Student: The target is an acetyl esterase/lipase from Gordonia: MRVDLVIHPDVGSPERTILHIHGGGFVFGSTRTHRFLAAQMSRACRARVVLFDYRLMPGHSIGSSIRDCMTAYEWVAATYRDSPLVLSGDSAGGNLMLTVLSRLHSDGRRLPVAAVGMSAWLDPDYQHPAGAPRDSFFSLRFARRAADLAEPRSAITPLEAALPTVPVLLQCGAEEPIGPANHALVEQLDGNGVTAELQMWERQPHVFQMLAPFTREAVAALDAVDAFLSALNQREVPTKPSAARSTPPPPGA

The starting nanobody is: QVQLQESGGGLVQAGGSLRLSCTTSGFTSSINYISWFRQAPGEEREFVGRIYVARGMTRYADSVKGRFTISRDNAKNTFYLQMNSLKTEDTAVYYCAARGLPPWPKYWGQGTQVTVSS

In silico complex, binder last:
């Protein structure tokens, strides 16, 4: 398994470790395709970002992809045991991220302190009402064909599994067909009193964070990841149900 | 200058209905979502519901689900909380809050009193 450790030169001593599961519809992507994103995440989040190559369909099964993600997680958790560990994923990598979380939960294993999804593709059976033909980085025909390669299909439907109580940030382009599934995840987590946030970024394409530093929105989205993670460092990991998911202050406070 | 203004509060009998409004102004970026909260005397502030502006997706607290509905008027930058089948335990000051996408902070209205009499 190829593993790349990415620490942006400006970071110095990383404050946290992010294991990022790359997207690519389960059929492509690599440490190379995501190295630039990892560098920008490292800089924005003051983090060590870990990328890895997992076995891809159709040459390998989805079970092989999931096993490789679990192996990479266990290696990172053991290697950096004193570092706050964050799990992240984009597109299909977001699907695998949630699958990893569910399996860690079921196995009683150490959970990350937070999870971050970037245009996470959480529902391969997506039923979108209008058929939005326009997203230059996401094709519904491609997505459907890629999902059809998964056997069993249930291996890529993580919203149907028991969900852990890990704080979650999800970022989507507001017009993306994957938005409703990300909303469904946040809704489930809010019911459990877990810190969960969905950000709908107007007029942004699939996995727009990969455009950092070239667009203001991509930079701001990565800064928002750092802000989310930094708020958790203030000693507050939700362990109780919260009606408001942190009670907001009064006006003018 | 970013502003939120609630209106439509008042006194209503149990079983009645009331519609609150939240008018937004002064935003320079897209609002991610609008939330409604309430605070009864002596209680902590409680989440009521949320609407994601871009897609109109909503979420409600279990205590109000099926009775309360959030909607918006695109032409007026106004969001509504329709409250039906009101109960005396719905008595509270109701606040709207807007979350802009970063770097914009969360903004609050001043609140409007809703009193449900038996």
């Amino acid at each position: 398994m190829r593993v790349d450790l990415v620490i942006h030169p400006d970071v110095g001593s990383p404050e946290r470790t992010i294991l990022h599961i790359h997207g690519g519809g389960f059929v492509f992507g690599s440490t190379r395709t995501h190295r630039f994103l990892a560098a920008q995440m490292s800089r924005a989040c003051r983090a060590r970002v870990v990328l890895f190559d997992y076995r891809l369909m159709p040459g390998h099964s989805i079970g092989s992809s999931i096993r490789d993600c679990m192996t990479a997680y266990e290696w990172v958790a053991a290697t950096y045991r004193d570092s706050p560990l964050v799990l992240s994923g984009d597109s299909a990598g977001g699907n695998l991220m949630l699958t990893v979380l569910s399996r860690l939960h079921s196995d009683g294993r150490r959970l990350p302190v937070a999870a971050v999804g970037m245009s996470a593709w959480l529902d391969p059976d997506y039923q979108h009402p209008a058929g939005a033909p326009r997203d230059s980085f996401f094709s519904l025909r491609f997505a459907r064909r890629a999902a059809d390669l998964a056997e069993p299909r249930s291996a890529i439907t993580p919203l149907e599994a028991a969900l852990p109580t890990v704080p979650v940030l999800l970022q989507c382009g507001a017009e993306e067909p994957i938005g409703p599934a990300n909303h469904a995840l946040v809704e489930q987590l809010d019911g459990n009193g877990v810190t969960a946030e969905l950000q709908m970024w107007e007029r942004q394409p699939h996995v727009f964070q990969m455009l950092a530093p070239f667009t203001r929105e991509a930079v701001a989205a990565l800064d928002a990841v750092d802000a989310f993670l930094s708020a958790l460092n203030q000693r507050e990991v939700p362990t109780k149900p919260s009606a408001a998911r942190s009670t907001p202050p009064p006006p003018g406070a | 200058q970013v502003q939120l203004q609630e209106s439509g509060g008042g006194l209503v009998q149990a079983g009645g209905s009331l519609r609150l409004s939240c008018t937004t102004s002064g935003f320079t970026s897209s609002i991610n979502y609008i939330s409604w909260f309430r605070q009864a005397p002596g209680e902590e502030r409680e989440f009521v519901g949320r609407i994601y502006v871009a897609r109109g997706m909503t979420r409600y607290a279990d205590s109000v689900k099926g009775r309360f509905t959030i909607s918006r008027d695109n032409a007026k930058n106004t969001f509504y909380l329709q409250m039906n089948s009101l109960k005396t335990e719905d008595t509270a000051v109701y606040y709207c809050a807007a979350r802009g996408l970063p770097p914009w902070p969360k903004y609050w209205g001043q609140g409007t009193q809703v009193t449900v009499s038996s």

All structures and binding effects here are model predictions, not experimental findings.

Numbering sequentially along each chain, does the binder substitution P102L hurt or help?

Tutor: It hurts predicted binding badly. Pro102, in CDR3, rests against the target's Trp201 and Ala224. With leucine, no reliable binding arrangement emerges, perhaps because the loop needs proline's compact, rigid ring.

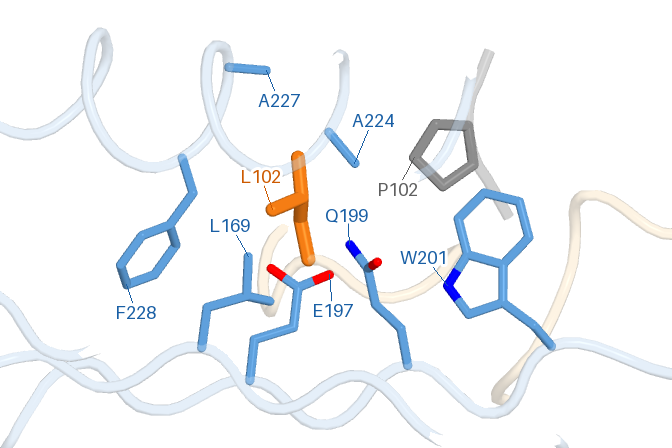
P102L laid onto the earlier pose, with the old side chain gray, the new one orange, and target residues including Trp201 and Ala224 blue. Only one of the repeated predictions is pictured each time, with dashes for its possible hydrogen bonds; the discussion ignores those that don't recur across predictions.

Student: Up, down, or flat: binding after L101Y?

Tutor: Far down, in the prediction. Leu101 in CDR3 lies against the target's Gln199 and Trp201. The tyrosine mutant cannot be placed with confidence; its larger ring may not fit there.

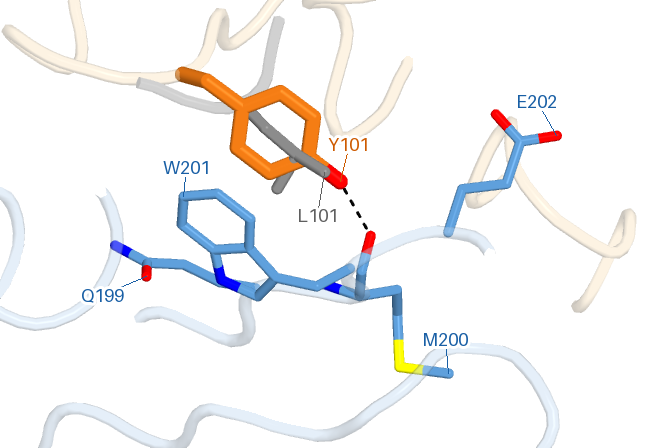
L101Y beside target residues Gln199 and Trp201.

Student: Does the mutant with R55S and W104F show enhanced affinity over the best design so far?

Tutor: No, predicted affinity is comparable, so neither is kept. Arg55 in CDR2 hydrogen-bonds to the backbone of target Glu176 and leans on Pro180. Serine only grazes target Ala174 and Met200, but binder Ala54 gains contact with target Glu202, possibly compensating. Neither residue at CDR3 position 104 touches the target steadily.

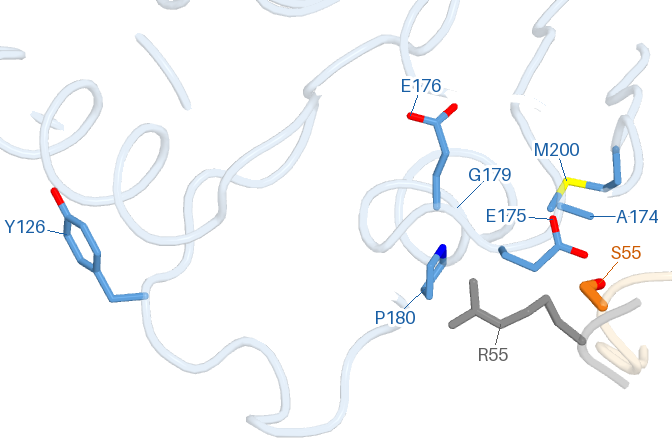
R55S near target residues Ala174, Glu176, Pro180 and Met200.

Student: Could Y52I cost the binder some of its grip?

Tutor: Yes, the modelled grip loosens greatly. Tyr52 in CDR2 covers the target's His183, Leu198 and Met200. Isoleucine leaves the docking uncertain, suggesting that this largely nonpolar patch needs a broad ring.

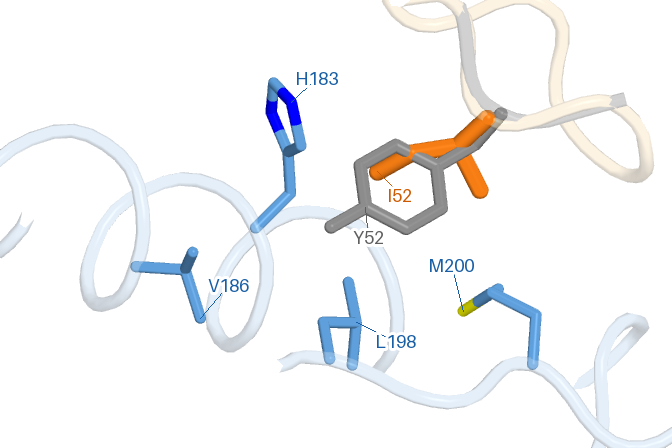
Y52I overlaid on the earlier pose, with target His183, Leu198 and Met200.

Student: If I drop P102F from the panel, do I miss a better binder?

Tutor: No, drop it; predicted binding declines steeply. Proline's contacts with target Trp201 and Ala224 give way to no dependable complex. As with leucine, extra hydrophobic bulk seems a poor replacement for proline's shape.

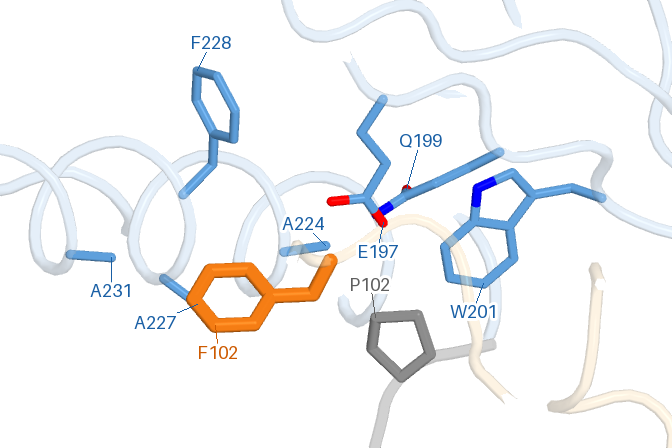
P102F overlaid on the earlier pose, with target Trp201, Ala224 and Phe228.

Student: Does R55F hurt or help?

Tutor: It hurts, by the prediction. Phenylalanine's side chain cannot donate arginine's hydrogen bond to the backbone of target Glu176, and the binder's placement becomes uncertain. Yet the serine-containing mutant tolerates losing that bond, so ring bulk may matter more.

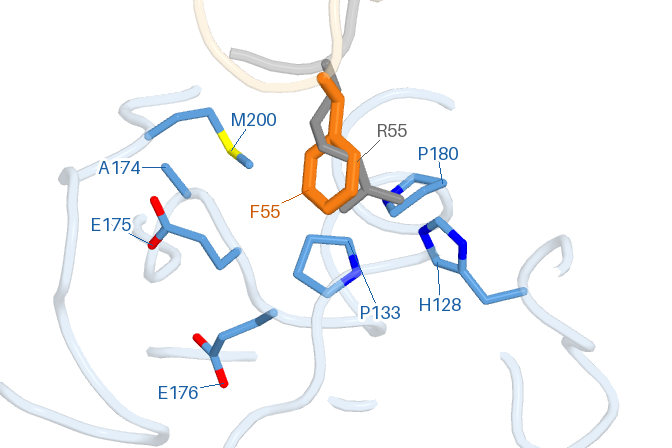
R55F near target residues Glu176 and Pro180.

Student: Is binding up, down, or flat after L101Q?

Tutor: Sharply down, as modelled. Glutamine is near leucine in size but polar, and it yields no convincing complex. The contact with target Gln199 and Trp201 probably relies on a nonpolar side chain.

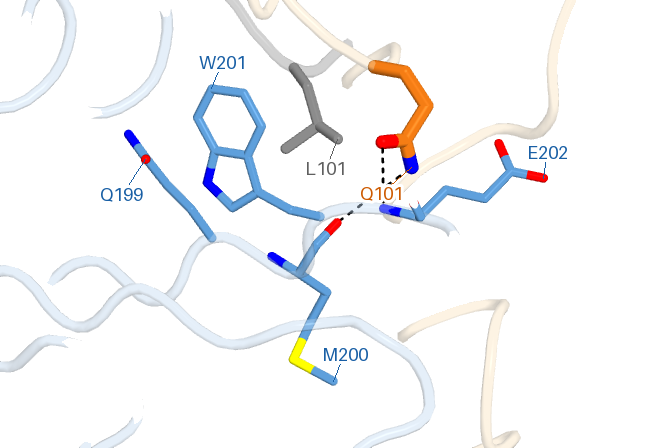
L101Q beside target residues Gln199 and Trp201.

Student: Does R55Y enhance affinity over the best design so far?

Tutor: No, predicted affinity is greatly diminished. Tyrosine can donate a hydrogen bond, but no trustworthy arrangement replaces arginine's contacts with target Glu176 and Pro180. A hydroxyl apparently does not make a stiff ring acceptable here.

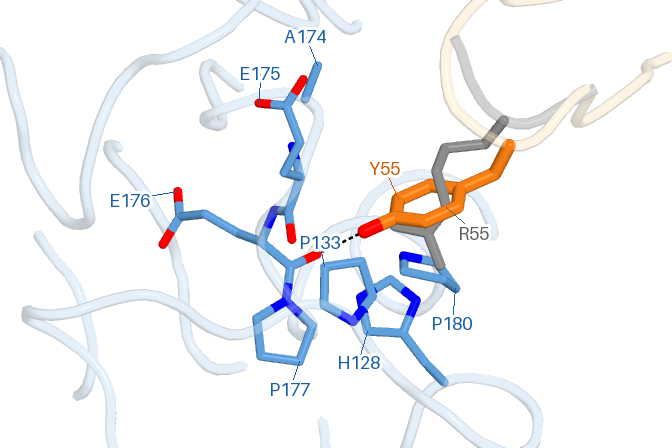
R55Y near target residues Glu175, Glu176 and Pro180.

Student: Could R55W weaken the binder's grip?

Tutor: Yes, the computed grip loosens a great deal. Where flexible arginine reaches target Glu176 and Pro180, tryptophan finds no clear fit. All three aromatics fare worse, which suggests that this acidic loop accommodates rings poorly.

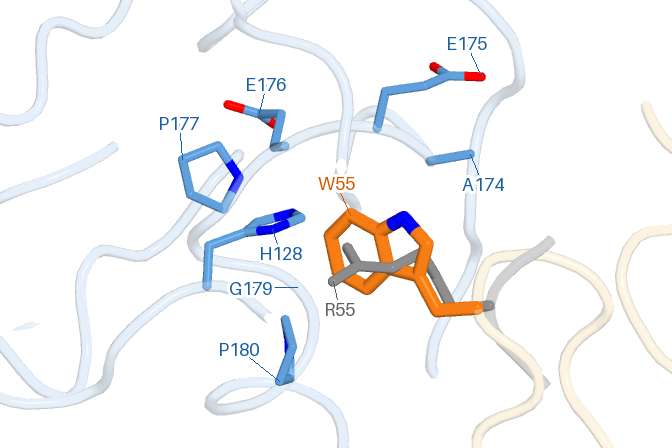
R55W near target residues Glu176, Pro177 and Pro180.

Student: I'm tempted to skip the mutant with Y52H and T58N. Would I miss a better binder?

Tutor: No, expected binding falls a long way, and the docking is unresolved. In CDR2, Tyr52 sits against target His183, Leu198 and Met200, while Thr58 only brushes His183 and Glu187. The smaller, more polar histidine is a plausible cause, but the two substitutions cannot be separated.

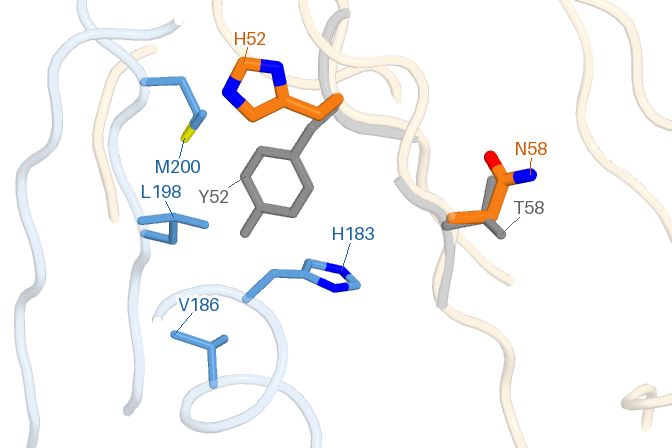
Y52H and T58N overlaid on the earlier pose, with target His183, Leu198 and Met200.

Student: Do G100L and W104F together hurt or help?

Tutor: They help predicted binding, and both carry forward into the best design so far. Neither CDR3 position holds a steady target contact before or after, so contacts don't explain the gain. Loop shape might, though neither substitution can take the credit alone.

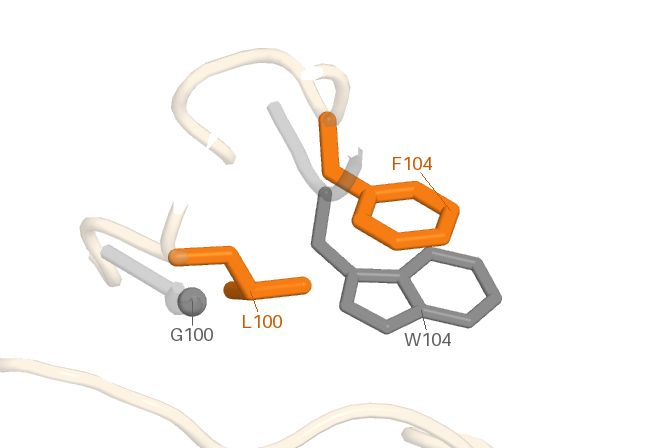
G100L and W104F, with no target residue close enough to be drawn.

Student: Up, down, or flat with L101V?

Tutor: Far down, the model predicts, with no reliable placement. Valine is nonpolar but shorter than leucine and may not reach target Gln199 and Trp201. Alongside tyrosine and glutamine, it suggests that both shape and hydrophobicity matter.

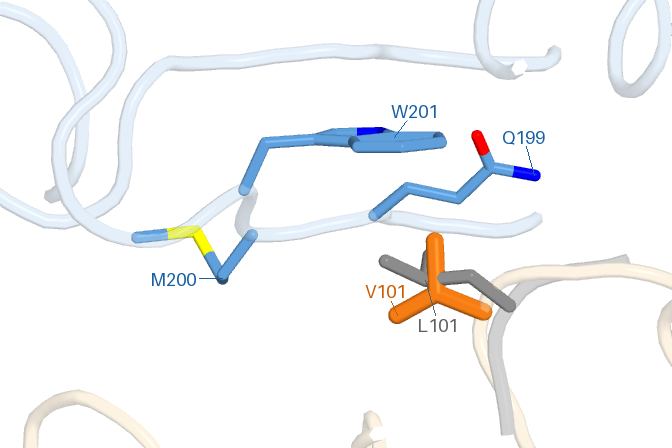
L101V beside target residues Gln199, Met200 and Trp201.

Student: Does the M57S mutant show enhanced affinity?

Tutor: No, computed affinity is much diminished. Met57 in CDR2 nestles against target His183 and Met200, which binder Tyr52 also touches. Small, polar serine probably leaves that patch unfilled, and no well-defined complex results.

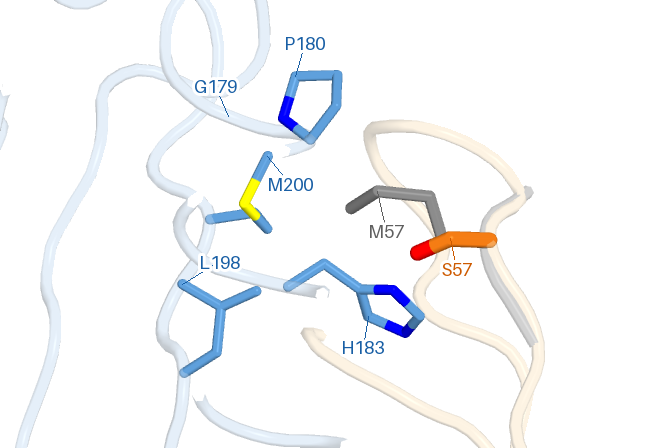
M57S overlaid on the earlier pose, with target Pro180, His183 and Met200.

Student: Could K106D cost the binder some grip?

Tutor: No, the predicted grip tightens, and the substitution is kept. Lys106 in CDR3 just skims target Ser246; aspartate lightly touches both Ser246 and Arg245. The binder shifts, and its framework Trp108 gains contact with target Ser246. A negative charge may suit the nearby arginine better, although that contact is marginal.

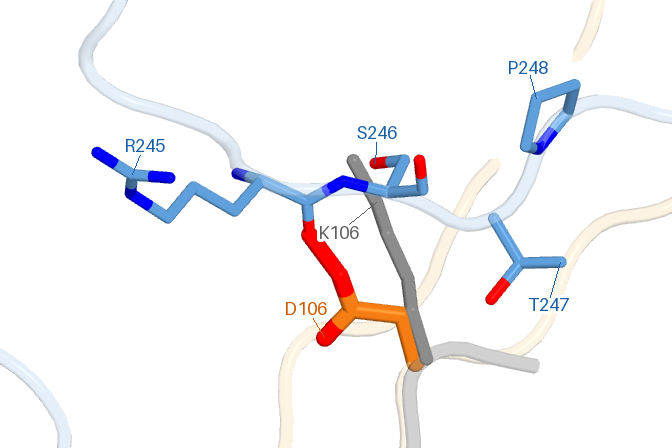
K106D near target residues Arg245 and Ser246.

Student: Would leaving out A54G mean missing a better binder?

Tutor: Yes, keep it; it is predicted to bind better and becomes the best design so far. Ala54 in CDR2 grazes target Ala174 and Glu202, whereas glycine grazes Ala174 and Glu175. The binder repositions: its Arg50 switches salt bridges from target Asp190 to Glu187, its Val53 meets target Glu202, and its Arg55 meets target Glu175. Side-chain hydrogen bonds from binder Ser30 to target Glu202 and from binder Arg55 to the target's Ala174 backbone are lost. Glycine's flexibility may let the loop settle more favorably.

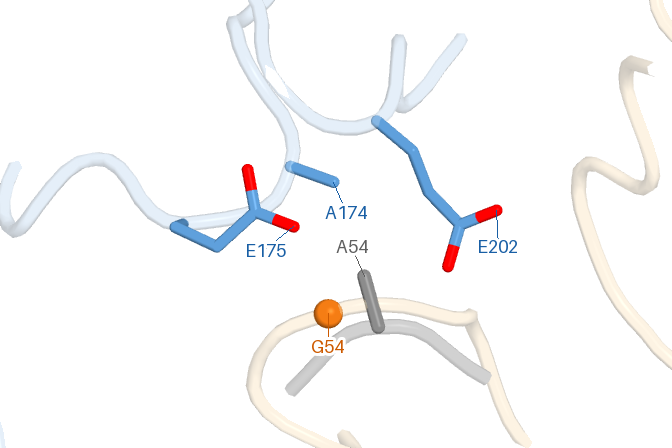
A54G near target residues Ala174, Glu175 and Glu202.

Student: Does combining R55S and M57R hurt or help?

Tutor: It hurts predicted binding severely, so neither is kept. Binder Arg55 hydrogen-bonds to target Tyr126, bonds backbone to backbone with Ala174, and lies against Glu175 and Pro180; serine offers just a hydrogen bond to His183. Binder Met57 covers target Gly179, Pro180, His183 and Met200, while arginine retains only His183. The binder shifts, its Arg50 and Arg59 lose salt bridges to target Glu187, and its Val53 leaves Glu202, though its Arg99 gains a bridge to Glu197. Losing methionine may be the larger cost, but this pair does not isolate it.

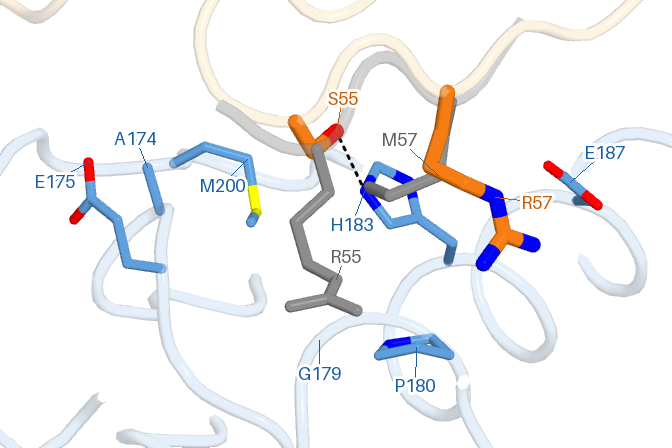
R55S and M57R near target residues Pro180, His183 and Met200.

Student: Which design is best overall?

Tutor: The one carrying A54G, G100L, W104F and K106D, with a confidently modelled interface and far better predicted binding than the start: QVQLQESGGGLVQAGGSLRLSCTTSGFTSSINYISWFRQAPGEEREFVGRIYVGRGMTRYADSVKGRFTISRDNAKNTFYLQMNSLKTEDTAVYYCAARLLPPFPDYWGQGTQVTVSS

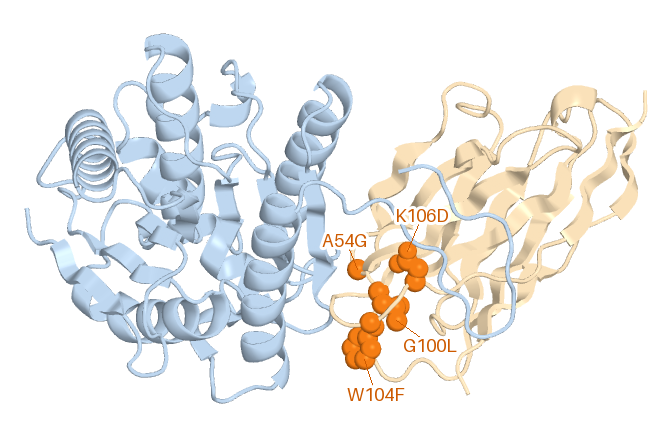
The whole final complex, target pale blue and binder pale orange, with side chains that differ from the start as orange spheres.

Student: What does this target want from a binder?

Tutor: The predictions favor close packing around the target's His183 and its strand from Leu198 to Trp201. On the binder, that means aromatic Tyr52, long nonpolar Met57 and Leu101, with compact Pro102 against target Ala224. Binder Asn32 hydrogen-bonds to that strand's backbone, and framework Arg45 and Trp108 rest on the target's proline-rich tail, though no mutant tests these positions.

Around that core, binder Arg50, Arg59 and Arg72 pair with the acidic target residues Glu187, Asp190 and Glu202. The predictions also favor binder Gly54, Asp106, and Leu100 together with Phe104. They argue against aromatic rings at 55, shrinking 52, serine at 57, enlarging 102, and anything shorter, bulkier or more polar than leucine at 101.